# Editing a nanobody against a Rhodothermales SnoaL-like protein

The target was a SnoaL-like domain-containing protein from Rhodothermales.

Target sequence: MPYRPDIETTLARFADAWNTDDPDRRWSLVHSCAAGEVTYLGPASPRPVEGQAALAAFLGLPDDEPSDEPPHVEIGPIDLLHDWVRAAWRRTAGEEARTGLLVARVDREHRLVEILHFVD

Starting nanobody, numbered sequentially rather than by an antibody scheme: QVQLVESGGGLVQAGGSLKVSCAASGRTSRIFITAWFRQAPGKEREFVSGIIVGGLTYYADSVKGRFTISRDNTKNTVSLQMDSLKPEDTAVYYCAATTNVYDISTGPEDFDYWGQGTQVTVSS

All structures and binding outcomes below were computed, and none should be taken as an experimental measurement.

## Candidate 1: R27V/G54M

The binder's Arg27, in CDR1, only grazed target Leu61, Pro62, Asp63 and Glu65, and Gly54 in CDR2 brushed target Trp27. With valine and methionine in their places, the candidate ranked far lower and was dropped.

It could not be placed reliably on the target. Neither old residue had made much contact, so the contacts did not explain the loss.

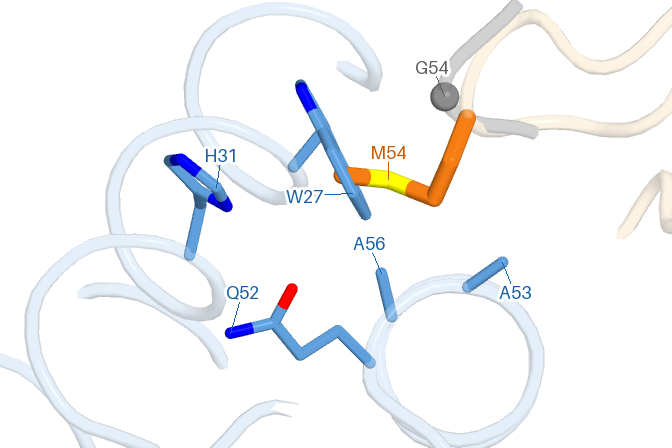
G54M laid onto the earlier design's pose near target Trp27 and Ala53, with the old side chain gray, the new one orange and target residues blue. Each close-up shows one of several predicted models, with close polar atoms joined by dashes; the text follows the consensus of the predictions, so the two can differ.

## Candidate 2: G54N/G55P/V101I

In CDR2, Gly54 skimmed target Trp27 and Gly55 had no steady partner, while Val101 in CDR3 rested on target Val49, Ala54 and Phe58. This candidate was a better predicted binder, and all three edits were carried forward.

The pose shifted. Asn54 hydrogen-bonded to target Asp24 through both backbone and side chain, Pro55 lay against target Trp27, and Ile101 against target Phe58. Binder Ile52, Val53 and Leu56 gained contact with target Ala53, Pro23 and Trp27, respectively, though binder Arg30 and Val53 gave up some earlier packing. A closer CDR2 fit probably helped, but no single edit could be credited.

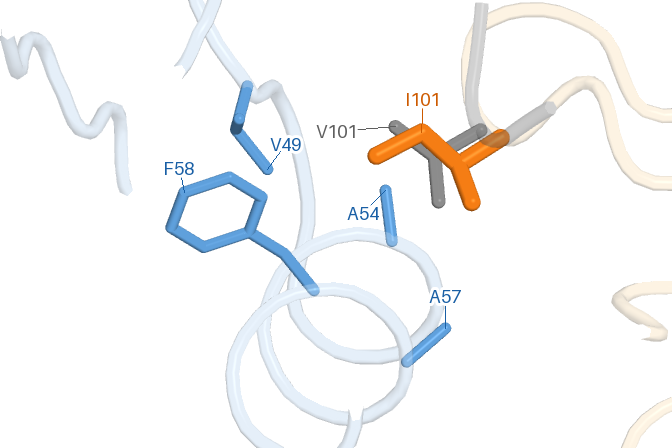
V101I beside target Val49, Ala54, Ala57 and Phe58.

## Candidate 3: R30S/I101N

Arg30 in CDR1 leaned on target Pro62 and formed a salt bridge with target Asp64, and Ile101 touched target Phe58. Predicted affinity was far lower than for the best design so far.

No dependable binding mode emerged. Serine could not keep the salt bridge, and a polar asparagine likely suited the phenyl ring poorly.

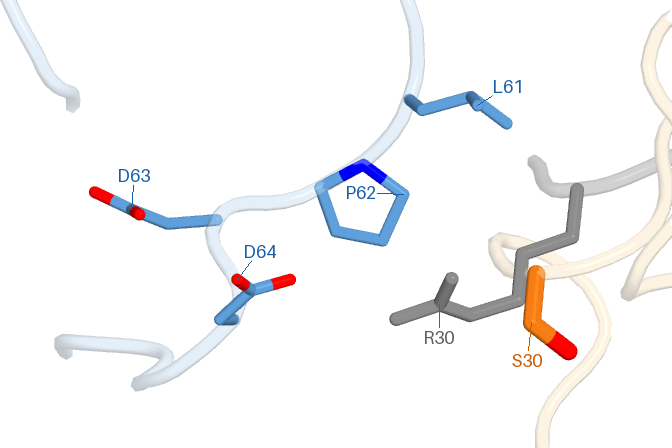
R30S near target Leu61, Pro62, Asp63 and Asp64.

## Candidate 4: R30Y/Y58F

Tyrosine replaced Arg30, the partner of target Pro62 and Asp64, and phenylalanine replaced Tyr58, a CDR2 residue without lasting target contact. The pair came out ahead in the prediction and was kept in the new best design so far.

Tyr30 covered target Leu61 and Pro62, while Phe58 still had no steady partner. In CDR3, Tyr102 gained contact with target Pro48, and Asp103 formed a salt bridge with target Arg47. A ring against two nonpolar residues plausibly made up for the lost Asp64 pairing, although an indirect effect of Y58F could not be excluded.

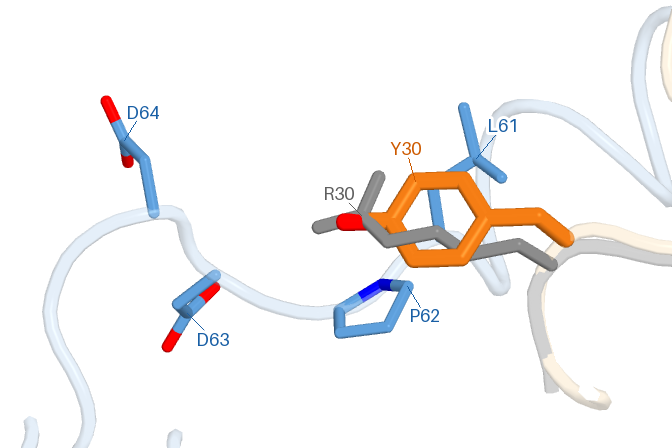
R30Y with the target stretch from Leu61 to Asp64.

## Candidate 5: S29D/I101F/Y102W

Ser29 in CDR1 touched target Pro62, and Ile101 now sat on target Val49 and Phe58. Tyr102 hydrogen-bonded to target Ser45 and lay along Pro46, Arg47 and Pro48 of the same loop. The result was a much poorer predicted binder.

Asp29 stayed on Pro62, Phe101 met target Ala54, Phe58 and Leu61, and Trp102 met target Pro46, Arg47 and Val49. The Ser45 hydrogen bond disappeared, and binder Ile52 left target Ala53. The larger rings may have disturbed the fit.

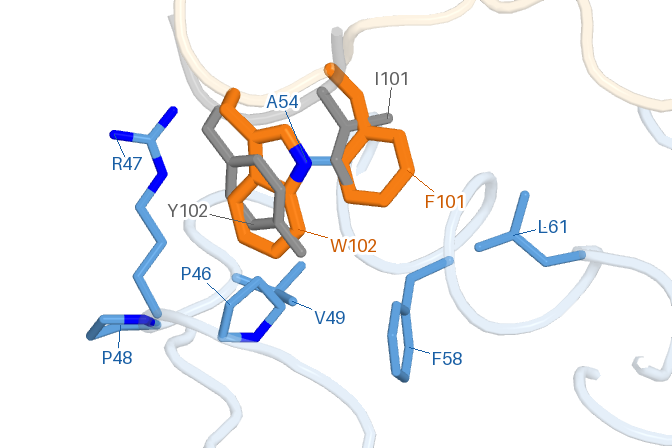
Y102W and I101F among target Pro46, Arg47, Val49, Ala54, Phe58 and Leu61.

## Candidate 6: S29D/N54D

Aspartates replaced Ser29, next to target Pro62, and Asn54, which hydrogen-bonded to target Asp24. The candidate fell far behind in the prediction.

Asp29 kept its contact. Asp54 retained the backbone hydrogen bond but put a negative charge beside Asp24. Binder Arg71 gained a salt bridge to Asp24, while framework Asn73 lost its hold on that residue and on target Pro23. Charge repulsion was a likely cause, though S29D may have contributed.

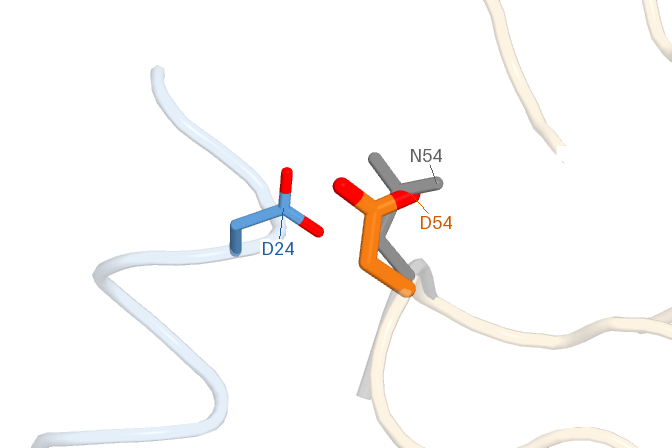
N54D next to target Asp24.

## Candidate 7: Y30N/F32Y/I101T

Tyr30 rested on target Leu61 and Pro62, and Ile101 on target Val49 and Phe58. Phe32 in CDR1 covered Ala53, Ala54 and Ala57 on a target helix. With all three changed, the design ranked far lower.

Its position on the target was uncertain. Each edit made a side chain more polar where it faced nonpolar surface, which probably raised the cost of burying it.

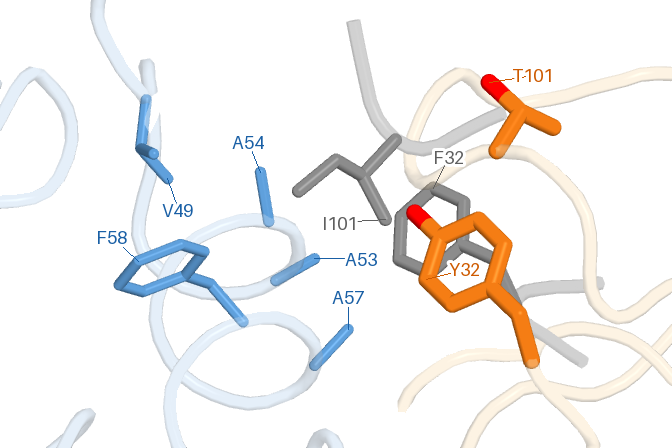
F32Y and I101T with target Val49, Ala53, Ala54, Ala57 and Phe58.

## Candidate 8: Y30W/Y102N

These edits replaced two binder tyrosines, Tyr30 on target Leu61 and Pro62, and Tyr102 along the target loop from Ser45 to Pro48. Predicted affinity was lower.

Trp30 kept both partners, but Asn102 only brushed target Pro48, Val49 and Glu50. Binder Asp103 lost its salt bridge and Ile52 its packing, while Ile101 gained target Ala54. The contacts suggested that asparagine was too small to cover the loop.

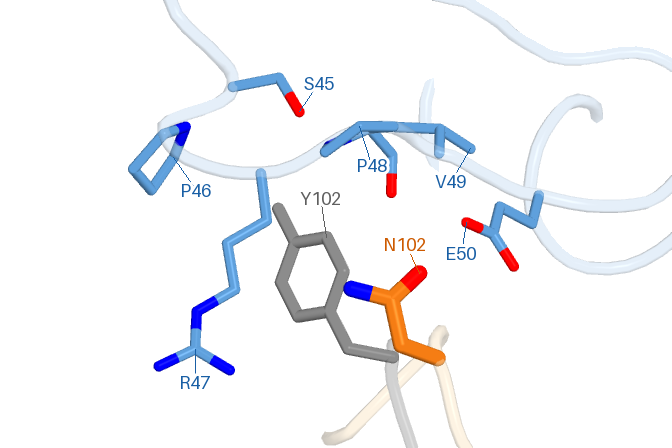
Y102N along the target stretch from Ser45 to Glu50.

## Candidate 9: Y30F/F32Y/Y102N

Tyr30, against target Leu61 and Pro62, lost its hydroxyl, and Phe32, over the target's helical alanines, gained one. Tyr102 on the target's Ser45 loop became asparagine. The combination was a far poorer predicted binder.

No trustworthy complex was obtained. Removing the ring at 102 and bringing a hydroxyl toward the alanines could both have hurt.

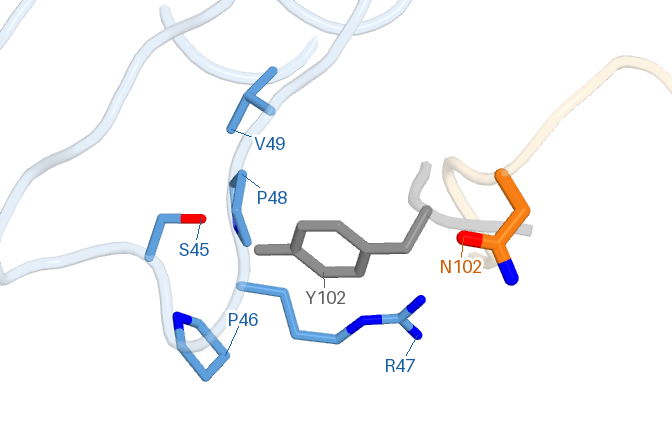
Y102N laid onto the earlier design's pose, beside target Ser45 through Val49.

## Candidate 10: F32L/I101L/D103N

Before these edits, Phe32 spanned target Ala53, Ala54 and Ala57, Ile101 touched target Val49 and Phe58, and Asp103 paired with target Arg47. The prediction put the candidate far behind the best design so far.

Leu32 scarcely reached Ala57, Leu101 sat on Ala54 and Phe58, and Asn103 had no stable partner. Binder Ile52 and Tyr102 also lost some packing. These conservative-looking swaps removed both helix coverage and a charge pair, either of which might account for the drop.

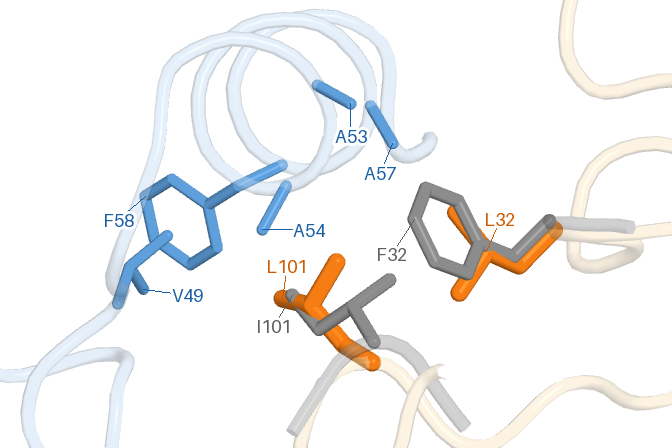
I101L and F32L near target Val49, Ala53, Ala54, Ala57 and Phe58.

## Candidate 11: Y30R/I101V/Y102E

Tyr30, on target Leu61 and Pro62, and Ile101, on target Val49 and Phe58, reverted to their starting residues. Glutamate replaced Tyr102 on the target's Ser45 loop. This design ranked much lower.

It had no well-defined placement. Since the starting design had docked with Arg30 and Val101, suspicion fell mainly on Glu102, which offered no ring to the loop's prolines.

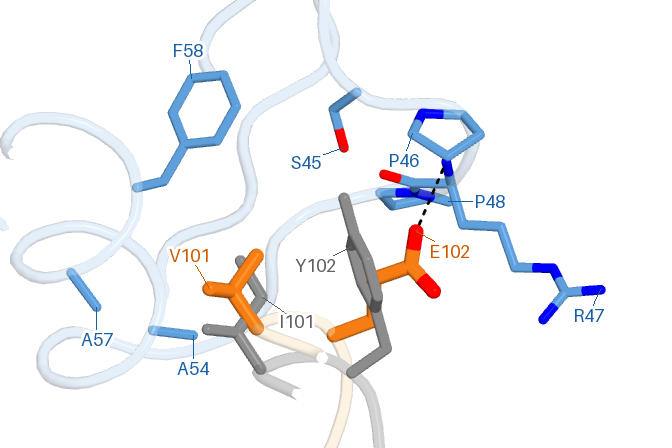
Y102E and I101V with target Ser45 through Pro48, Ala54, Ala57 and Phe58.

## Candidate 12: V53S/Y102W

Val53 in CDR2 nestled against target Pro23 and Trp27, and Tyr102 engaged target Ser45 through Pro48. With serine and tryptophan there, predicted affinity was far lower.

Ser53 made only glancing contacts, and Trp102 kept target Pro46 and Arg47 but lost Ser45 and Pro48. Binder Leu56 took over from Ile52 on target Ala53. Weaker nonpolar packing and the missing tyrosine hydroxyl were both plausible causes.

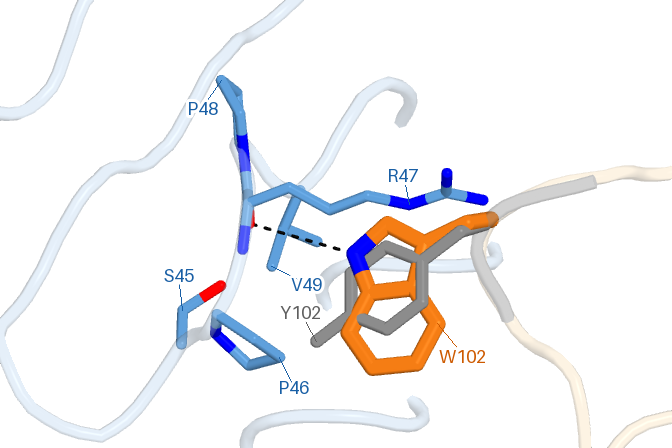
Y102W against the target loop from Ser45 to Val49.

## Candidate 13: P55V/L56V

Pro55 and Leu56, CDR2 neighbours that both touched target Trp27, became valines. The candidate came out far behind in the prediction.

Its binding mode was unresolved. Proline restricts the backbone and may have held CDR2 in a shape that suited Trp27, although this pair did not separate that effect from shortening Leu56.

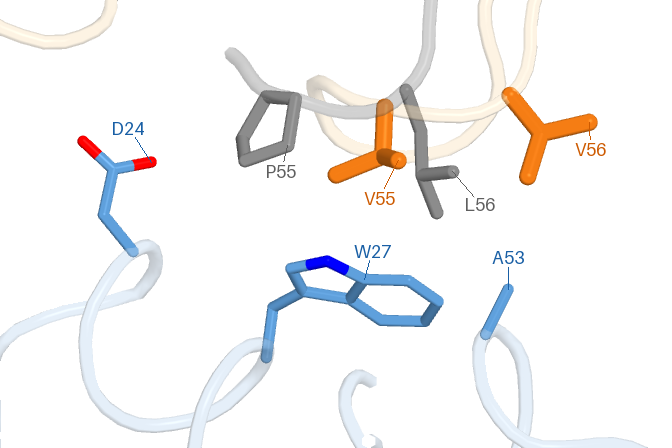
P55V and L56V near target Asp24, Trp27 and Ala53.

## Candidate 14: I52F/V53N

In CDR2, Ile52 contacted target Ala53, and Val53 contacted target Pro23 and Trp27. Changing them to phenylalanine and asparagine gave a much poorer predicted binder.

The complex was too uncertain for contacts to be read. The ring might have crowded the target helix, and the amide might have been a poor match for proline and tryptophan.

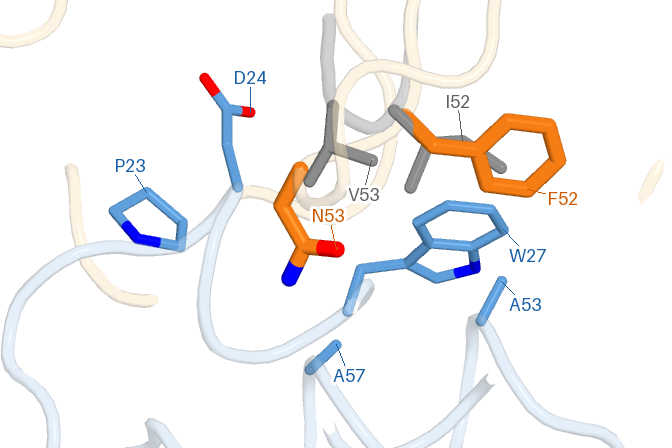
V53N and I52F laid onto the earlier design's pose, with target Pro23, Trp27 and Ala53.

## Candidate 15: N54G/I101M

Asn54, the hydrogen-bonding partner of target Asp24, returned to glycine, and methionine replaced Ile101 on target Val49 and Phe58. The design ranked far lower.

Gly54 kept only the backbone hydrogen bond, and binder Asn73 left target Pro23. Met101 spread over target Ala54, Ala57, Phe58 and Leu61 but lost Val49. The wider reach apparently did not offset the missing amide, and methionine's flexibility may have carried its own cost.

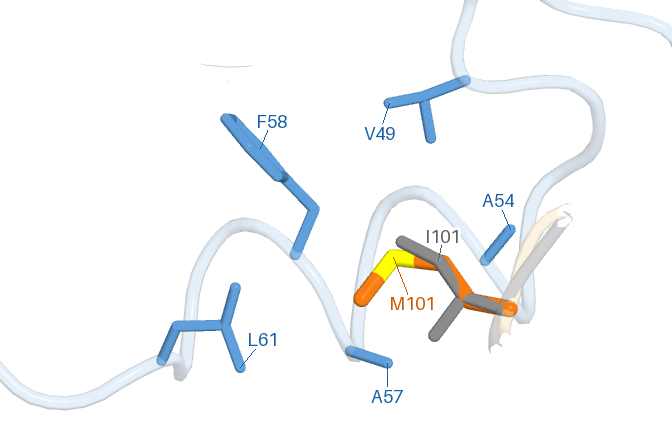
I101M among target Val49, Ala54, Ala57, Phe58 and Leu61.

## Candidate 16: S29L/Y102Q

Leucine replaced Ser29 beside target Pro62, and glutamine replaced Tyr102 on target Ser45 through Pro48. Predicted affinity was much lower.

No reliable arrangement was found. Glutamine can form hydrogen bonds but probably could not substitute for a flat ring, and the part played by Leu29 remained unknown.

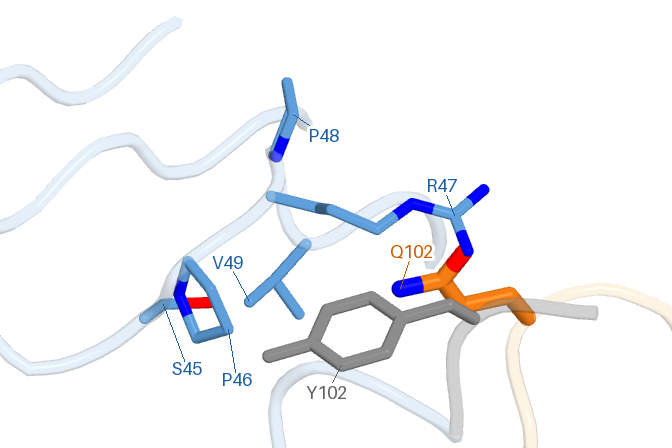
Y102Q laid onto the earlier design's pose, along target Ser45 through Val49.

## Candidate 17: F32M/I101M

Methionines replaced Phe32, over the target's helical alanines, and Ile101, against target Val49 and Phe58. In the prediction, this pair finished far behind.

Met32 held only target Ala53, and Met101 touched target Phe58 and Leu61. Binder Ile52 and Tyr102 lost target Ala53 and Pro48, respectively. Both new side chains were nonpolar, which suggested that shape mattered as well as hydrophobicity.

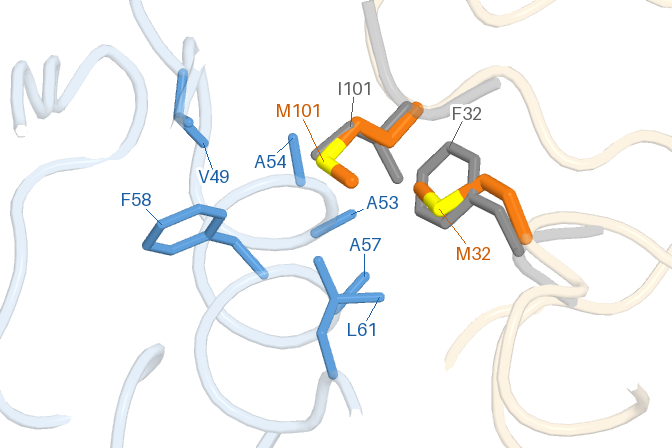
I101M and F32M with target Val49, Ala53, Ala54, Ala57, Phe58 and Leu61.

## Candidate 18: Y30L/L56V

Tyr30, on target Leu61 and Pro62, became leucine, and Leu56, on target Trp27, became valine. The candidate ranked about level with the best design so far and was not adopted.

Leu30 kept only Pro62, Val56 still reached Trp27, and binder Ser29 lost its Pro62 contact. Both positions seemed to tolerate a smaller nonpolar residue, making P55V the likelier source of the loss in candidate 13.

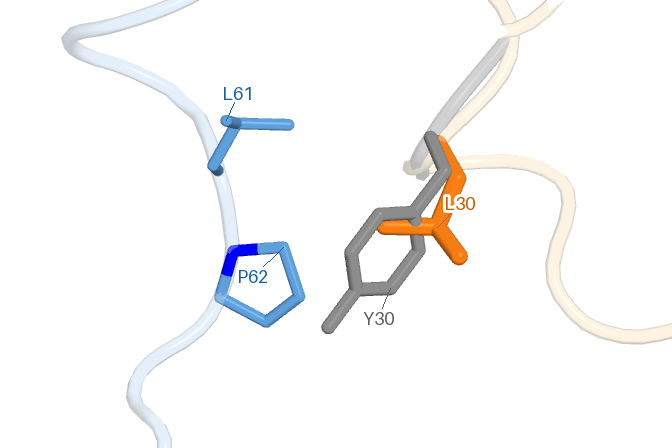
Y30L beside target Leu61 and Pro62.

## The resulting design

Candidate 4 was the best overall. It carried R30Y/G54N/G55P/Y58F/V101I and was a far better predicted binder than the starting nanobody, with a confidently modelled interface.

Final sequence: QVQLVESGGGLVQAGGSLKVSCAASGRTSYIFITAWFRQAPGKEREFVSGIIVNPLTFYADSVKGRFTISRDNTKNTVSLQMDSLKPEDTAVYYCAATTNIYDISTGPEDFDYWGQGTQVTVSS

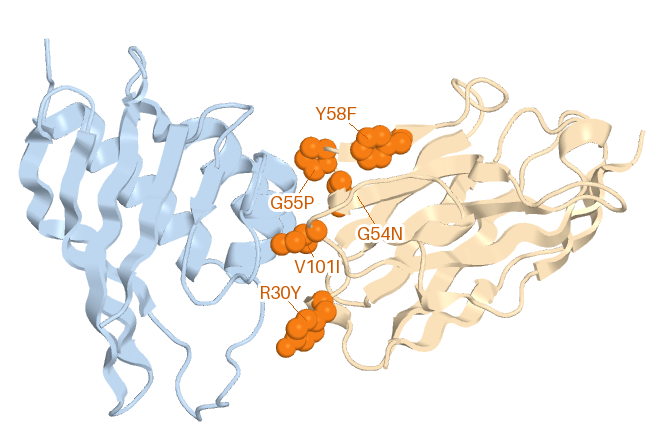
The whole final complex, with the target pale blue, the binder pale orange and side chains that differ from the start as orange spheres.

## What the predictions favored

Because edits always came in groups, preferences at single positions remained inferences. Around target Pro23, Asp24 and Trp27, the predictions favored nonpolar packing from binder Val53, Pro55 and leucine or valine at 56, with neutral hydrogen-bond donors at Asn54 and Asn73.

On the target helix from Ala53 to Phe58, they favored binder Ile52, a plain phenyl ring at 32 and a compact, branched isoleucine at 101. The target's Ser45 loop was best served by the ring and hydroxyl of binder Tyr102, with Asp103 opposite target Arg47. Binder position 30, by target Leu61 and Pro62, was more forgiving and accepted tyrosine or leucine next to a small Ser29.

The predictions argued against a negative charge beside target Asp24, polar side chains at binder positions 32, 53 or 101, and replacing binder Pro55 or Tyr102. Bulkier or more flexible residues at 101 were also best avoided, since they appeared only in poorer predicted binders, even when they touched more of the target.